User: The target is a bacterial protein containing the allosteric (dimerisation) domain of 2-isopropylmalate synthase LeuA, and the binder is an antibody Fv. What chemical problem does the site pose?

Target: MNNKYRMDKPPLTEATIRLYVGGNEVHTASMGDGPVNALDRALRKALTRFYPSLEEMELVDYKVRVLSGEHGTGAKVRVLIESRDHKCSWGTVGVSVNIIEASWQALVDSVNYKLMKDEKDK

Starting design: VH: QVQLVQSGAEVKKPGASVKVSCKASGYGFNRLQIHWVRQAPGQRLEWMGDISMKWGGEGYNQKFKGRVTITRDTSASTAYMELSSLRSEDTAVYYCARRTITHFDSWGQGTLVTVSS VL: DIVMTQSPLSLPVTPGEPASISCRSRQSLLDEDGNNLLAWYLQKPGQSPQLLIYKASNRASGVPDRFSGSGSGTDFTLKISRVEAEDVGVYYCFQTVGFPLTFGGGTKLEIK

The two are predicted to dock like this:
């Protein structure tokens, strides 16, 4: 049986999300370089029509650290996402045994921080 | 200052399609949500739809029943509005506008589209 | 759709006199943050619309202070304290609280 895992083409990632915005269901999908990039793009595609301030928000860094689990079980992953707009940058954190869940927590929190920050500044 | 420059006037026959372009320039840190608005002679302004230049999410006014397609070319900072199955009632000036958070702060010069038999 | 109704439809004014334009919406234009998502535009003859007022009461950059906006919820007013010849055109109110985005029917300001 051949093992073909050494192809030169990088794998493509697709994320599909479903959200409620003001009582309306929004369903979007996007391709990205990896799972977090695809999730971020899908989230932005869904939300920017409703929250125009998100247009200026950028994901600038993504870091993953495996947290030491007690006695080798239930190891968690910490995802740190750094985001910015034209005024400032901020970090958000997700923690889960599932890296996709951790990433989603950090992304959603990053968006919520941006929306809350812009309210106070205005 | 964001500047929006639209393509030139067009004359079309009923049943044809028209594609109007809107090139954005002059803004270093861009929130480029482009909206399309038309104005038939003597009529009010009418919103047609929008697109995020960066993220690609688009939306439409259901009044046009799928006759409008809004697209973008991010490398050229250009949005496009295509209106198909043209009728004489589609004769209007078509504007693009940039939306900030709460309002349109910049408008294109307008593109007259005339539909005549 | 959020219906926007302006009055009057036509407004002849003597130069130097005040003018007042009303806009009513069938639904509240308040967003979740308590901002009124209502703007006023002036379209001078042969020109693209230009912004006068955003968020009901904020004057846009470069707009003379004789223009002021007021109101909240469903009732809004644009006032011009002293009309000048350059103010001729059609005034539109505009809401961005809900899709589809909608304009009022317009008020044509003329010099008599």
């Amino acid at each position: 049986m051949n093992n073909k895992y050494r192809m030169d083409k990088p794998p493509l990632t697709e994320a599909t999300i479903r959200l409620y915005v003001g009582g309306n269901e929004v369903h979007t999908a996007s391709m990205g370089d990896g799972p977090v990039n695809a999730l971020d793009r899908a989230l932005r595609k869904a939300l920017t029509r409703f929250y125009p301030s998100l247009e200026e928000m950028e994901l600038v860094d993504y870091k993953v650290r495996v947290l030491s689990g007690e006695h080798g079980t239930g190891a968690k992953v910490r995802v740190l996402i750094e985001s910015r707009d034209h005024k400032c940058s901020w970090g958000t954190v997700g923690v889960s045994v599932n890296i996709i869940e951790a990433s989603w927590q950090a992304l959603v929190d990053s968006v919520n921080y941006k929306l809350m920050k812009d309210e106070k500044d205005k | 200052q964001v500047q929006l420059v639209q393509s030139g006037a067009e004359v079309k026959k009923p049943g044809a399609s028209v594609k109007v372009s809107c090139k954005a320039s002059g803004y270093g840190f861009n929130r480029l949500q482009i909206h399309w608005v038309r104005q038939a002679p003597g009529q009010r302004l009418e919103w047609m739809g929008d697109i995020s230049m960066k993220w690609g999410g688009e939306g439409y006014n259901q009044k046009f029943k799928g006759r409008v397609t809004i697209t973008r070319d991010t490398s050229a900072s250009t949005a496009y509005m295509e209106l198909s199955s043209l009728r004489s009632e589609d004769t209007a000036v078509y504007y693009c506008a940039r939306r900030t958070i709460t309002h349109f702060d910049s408008w294109g010069q307008g593109t007259l589209v005339t539909v005549s038999s | 759709d959020i219906v926007m109704t302006q009055s009057p439809l036509s407004l002849p004014v003597t130069p130097g006199e005040p003018a007042s334009i009303s806009c009513r919406s069938r639904q509240s234009l308040l967003d979740e943050d308590g901002n009124n998502l209502l703007a006023w535009y002036l379209q001078k003859p042969g020109q693209s619309p230009q912004l006068l007022i955003y968020k009901a009461s904020n004057r846009a950059s470069g707009v003379p202070d004789r223009f002021s906006g007021s109101g909240s919820g469903t009732d809004f007013t644009l006032k011009i304290s002293r009309v000048e010849a350059e103010d001729v055109g059609v005034y539109y109110c505009f809401q961005t609280v809900g899709f589809p985005l909608t304009f009022g029917g317009g008020t044509k300001l003329e010099i008599k």

Reply: The site is mostly helical and crowded with charges of both signs. Basic R41, R44, K45 and R49 sit near acidic E55, E56 and E58, with some nonpolar surface at T48, F50 and P52. A binder has to replace the water it strips from these groups with suitable partners.

Numbering is sequential along each chain. Binder residues are marked heavy or light, and the rest are the target's. All structures and effects on binding here are computed by a model, not measured.

User: What does heavy K54Q do?

Reply: It is predicted to be helpful and becomes the baseline. The lysine in CDR-H2 only grazes E55, M57 and E58, whereas glutamine hydrogen-bonds to both the backbone and side chain of E55. Heavy R31 also gains a salt bridge with E58. A neutral amide, able to donate and accept, seems to fit here better than a loosely placed charge.

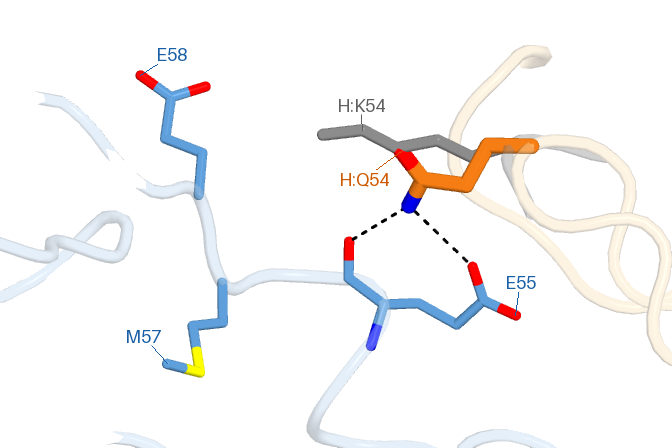
Heavy K54Q beside E55, M57 and E58, with the old side chain gray, the new one orange and target residues blue. These views use one predicted model apiece and draw its polar contacts as dashes; the text goes by what most predictions agree on, which may be fewer bonds.

User: What about heavy Q33M?

Reply: The design is less likely to bind, by the model, so the baseline stays. This CDR-H1 glutamine hydrogen-bonds to E55 and the T48 backbone while resting against P52 and E55. Methionine lies against R49 and E55 but makes neither bond, which probably explains the loss.

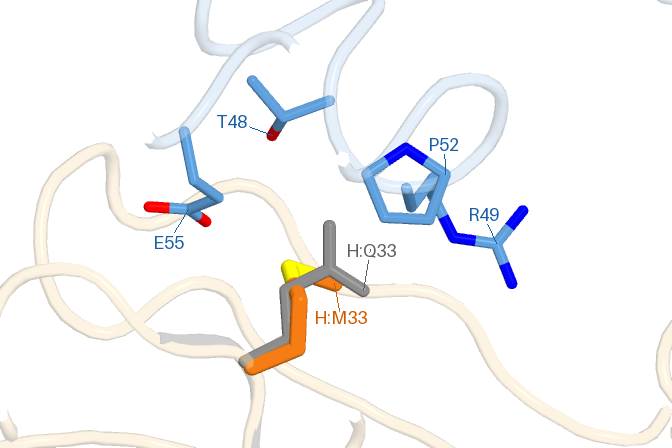
Heavy Q33M with T48, R49, P52 and E55.

User: And heavy Q33Y + heavy I101N?

Reply: That pair is predicted to be very harmful and is dropped. It replaces the hydrogen-bonding glutamine with a bulky ring and makes the CDR-H3 contact with S53 polar. The model cannot place this variant reliably, so its new contacts are unknown and either mutation could be responsible.

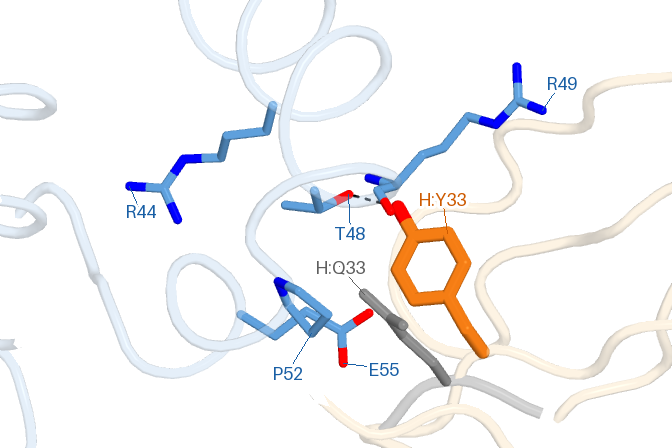
Heavy Q33Y with R44, T48, R49, P52 and E55.

User: How does heavy G57R + heavy R99K fare?

Reply: By the model, it is far less likely to bind, and the baseline holds. Heavy G57 in CDR-H2 sits at the edge of K45, and heavy R99 in CDR-H3 leans on P52. No dependable pose emerges for the variant. Arginine might crowd or repel K45, or lysine might cover P52 less well.

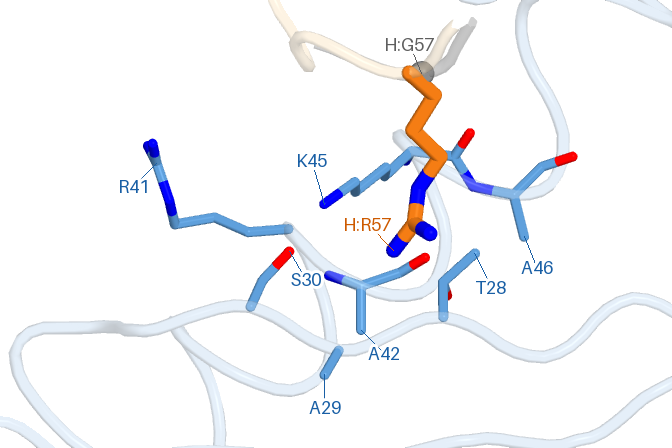
Heavy G57R, overlaid on the baseline pose, near R41, A42, K45 and A46.

User: What happens with heavy D50H + heavy G56E?

Reply: The prediction is strongly harmful, so neither CDR-H2 mutation is kept. Heavy D50 forms a salt bridge with R49, and heavy G56 just brushes K45. Losing the acid opposite R49 is a plausible cause, but the variant's placement is uncertain, and replacing a flexible glycine could also matter.

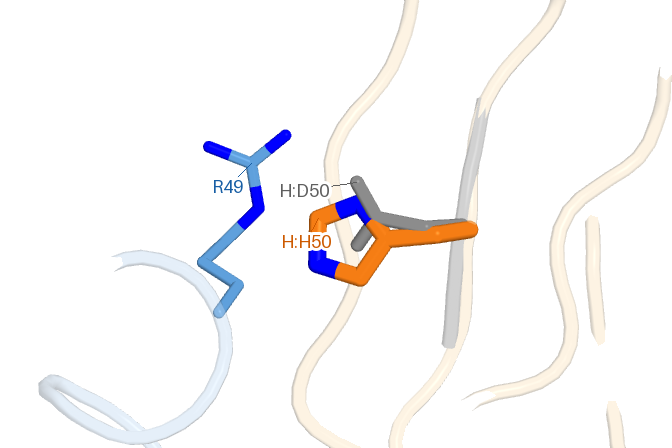
Heavy D50H, overlaid on the baseline pose, beside R49.

User: And heavy E58R + light F99L?

Reply: This step leaves the design much less likely to bind, by the model, and is set aside. Heavy E58 in CDR-H2 has marginal contact with R49, while light F99 in CDR-L3 lies against R49 and F50. Reversing a charge near R49 and removing a flat ring could each hurt, though there is no trustworthy structure to decide between them.

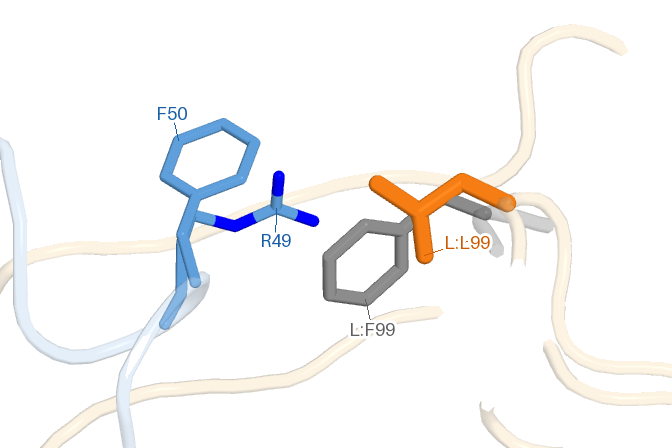
Light F99L, overlaid on the baseline pose, with R49 and F50.

User: What about heavy R31K + heavy L32I?

Reply: Together they are predicted to be helpful, and both CDR-H1 mutations enter the baseline. The arginine has a hydrogen bond to the E55 backbone and a salt bridge with E58, while lysine only skims E55, E56 and E58. Heavy position 32 hardly reaches E55 with either side chain. These contacts do not explain the gain.

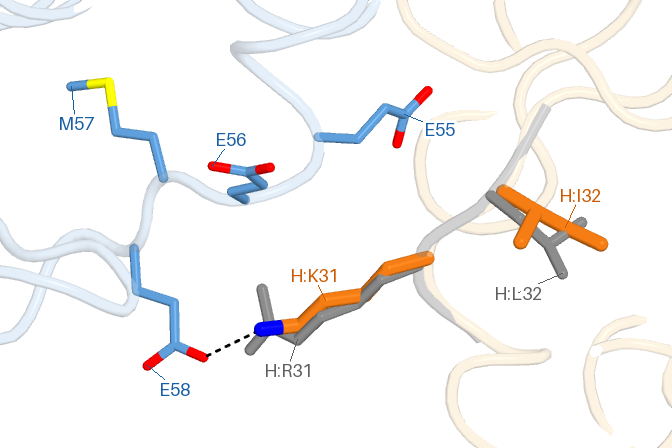
Heavy R31K + heavy L32I with E55, E56, M57 and E58.

User: What does heavy S52L do?

Reply: It is predicted to be severely harmful, so serine stays. Its hydroxyl, in CDR-H2, hydrogen-bonds to E55. The leucine variant has no reliable placement, but a larger, nonpolar side chain cannot make that bond and may crowd the carboxylate.

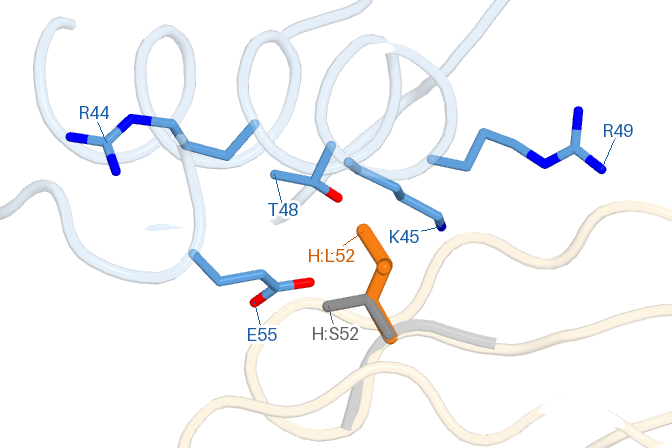
Heavy S52L, overlaid on the baseline pose, among R44, K45, T48, R49 and E55.

User: How about heavy W55Y + light E32K?

Reply: The design is more likely to bind, by the model, and both mutations carry forward. Tryptophan in CDR-H2 rests on R41, R44 and T48. Tyrosine keeps those contacts, adds K45 and hydrogen-bonds to R44. A ring with a hydroxyl plausibly suits these long side chains with polar tips.

In CDR-L1, light position 32 only grazes E119 before and after, though lysine may ease repulsion there. Elsewhere, backbone hydrogen bonds appear between heavy Q54 and R41 and between light D33 and K122, while framework heavy R72 comes near the like charge of R41. Neither mutation can be credited alone.

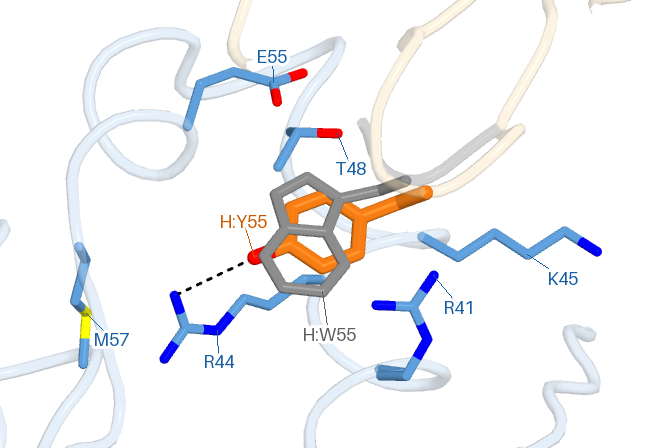
Heavy W55Y with R41, R44, K45, T48, E55 and M57.

User: What does heavy Q33M do on this baseline?

Reply: Again it is predicted to be harmful and is not kept. Methionine touches T48, R49, P52 and E55, and heavy Y55 gains contact with E55. The broader packing apparently cannot repay the lost hydrogen bonds to E55 and the T48 backbone.

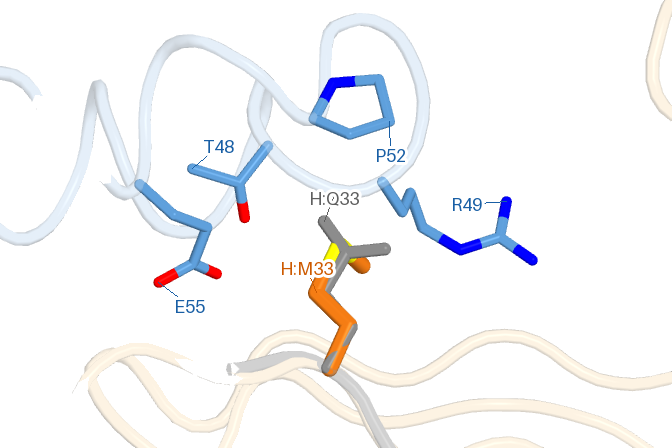
Heavy Q33M among T48, R49, P52 and E55.

User: And heavy I101T?

Reply: It is predicted to be harmless, with about the same result, so the baseline keeps isoleucine. Isoleucine rests against S53, and threonine against both P52 and S53, while the bond from light D33 to K122 is lost. This CDR-H3 spot seems to tolerate either beta-branched side chain.

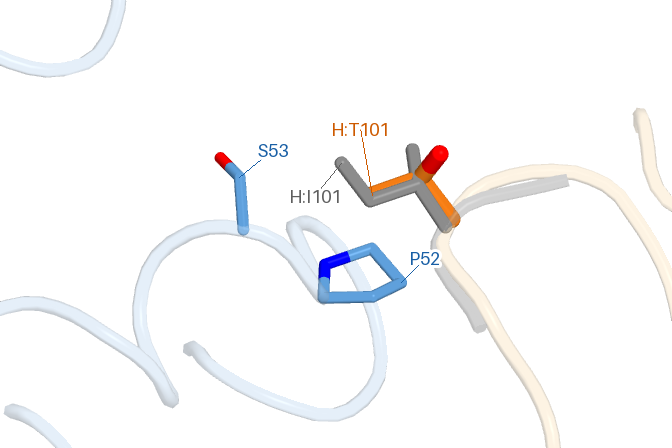
Heavy I101T beside P52 and S53.

User: What about heavy S52A + light F99R?

Reply: Binding becomes far less likely, by the model, and the pair is discarded. Alanine lacks the hydroxyl that bonds to E55, and arginine puts a positive charge where the ring meets R49 and F50. Either could be costly, but the model settles on no clear arrangement.

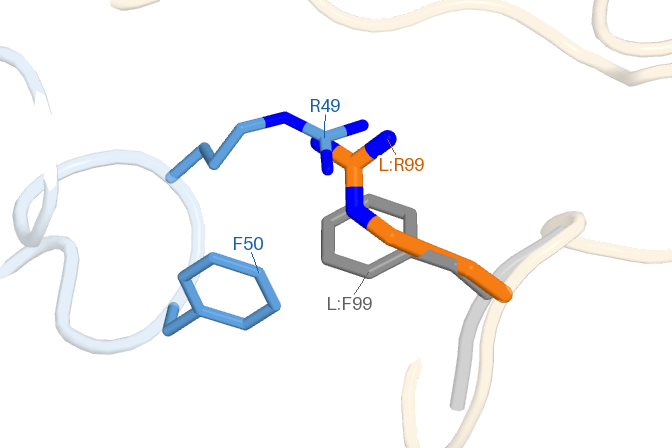
Light F99R, overlaid on the baseline pose, with R49 and F50.

User: How does heavy Q33M + heavy G57A fare?

Reply: This step is predicted to be very harmful, leaving the baseline unchanged. Methionine again trades hydrogen bonds for packing, here on T48, R49 and E55. Alanine presses on K45 and R49, where glycine only brushes K45. Heavy D50 gains packing on R49 and heavy Y55 on E55, while light D33 loses its bond to K122. Since heavy Q33M alone costs less, the added methyl seems to deepen the harm, perhaps by shifting CDR-H2.

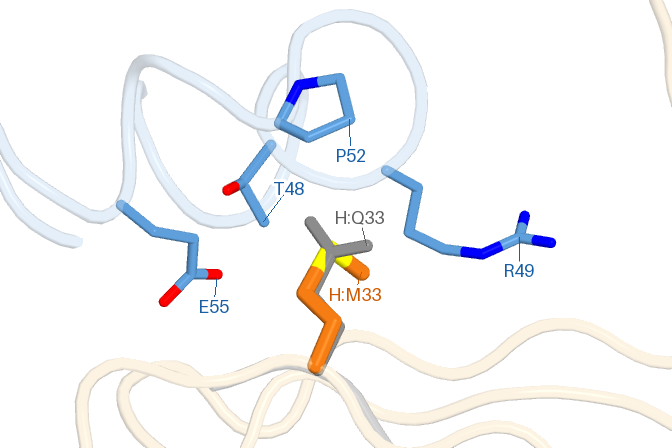
Heavy Q33M near T48, R49, P52 and E55.

User: What does light K32Y do?

Reply: By the model, the design is less likely to bind, so lysine stays. Lysine is just within reach of E119, whereas tyrosine makes no consistent target contact, and the bond from light D33 to K122 disappears. A positive charge may help hold CDR-L1 near E119.

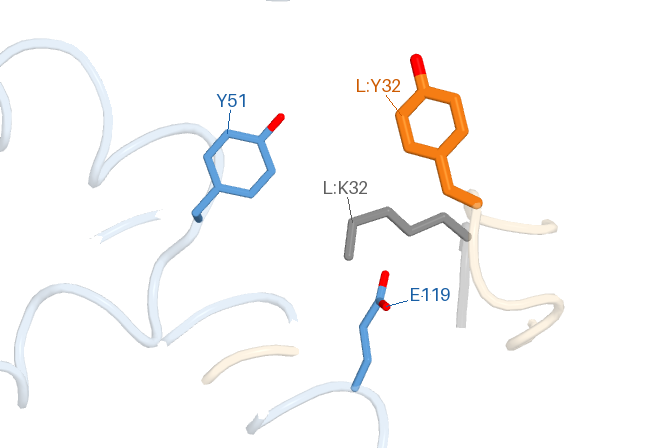
Light K32Y with Y51 and E119.

User: Which design is best overall?

Reply: The best carries heavy R31K + heavy L32I + heavy K54Q + heavy W55Y + light E32K. By the model, it is far more likely to bind than the starting design, with moderate confidence in its interface.

Final design: VH: QVQLVQSGAEVKKPGASVKVSCKASGYGFNKIQIHWVRQAPGQRLEWMGDISMQYGGEGYNQKFKGRVTITRDTSASTAYMELSSLRSEDTAVYYCARRTITHFDSWGQGTLVTVSS VL: DIVMTQSPLSLPVTPGEPASISCRSRQSLLDKDGNNLLAWYLQKPGQSPQLLIYKASNRASGVPDRFSGSGSGTDFTLKISRVEAEDVGVYYCFQTVGFPLTFGGGTKLEIK

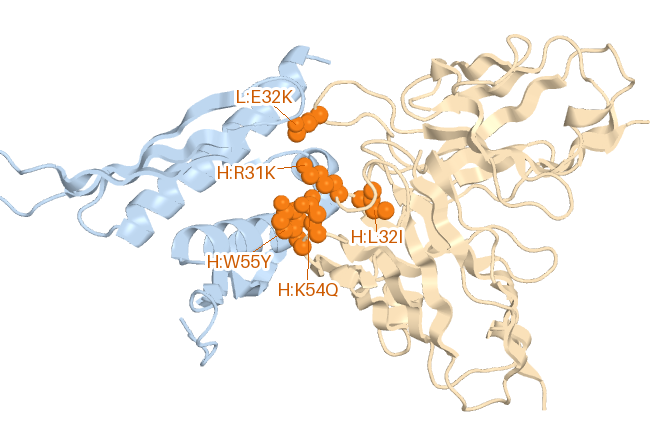
The final complex, with the target pale blue, the binder pale orange and side chains that differ from the start as orange spheres.

User: What does this target want from a binder?

Reply: The predictions favor neutral hydrogen-bonding groups around E55: glutamine at heavy 33 and 54, and a small serine at heavy 52. On the basic stretch, they favor tyrosine at heavy 55 across R41, R44, K45 and T48, aspartate at heavy 50 opposite R49, and phenylalanine at light 99 against R49 and F50. Lysine appears to suit light 32, near E119, and heavy 31, which forms a salt bridge with E58 in the final model. The preferences at heavy 31, 50 and 55 and light 99 rest on paired mutations, so they are less certain. Heavy 101 accepts isoleucine or threonine.

The predictions argue against trading hydrogen bonds for nonpolar bulk at heavy 33 or 52 and, more tentatively, against enlarging the glycines at heavy 56 and 57 or adding positive charge beside K45 and R49.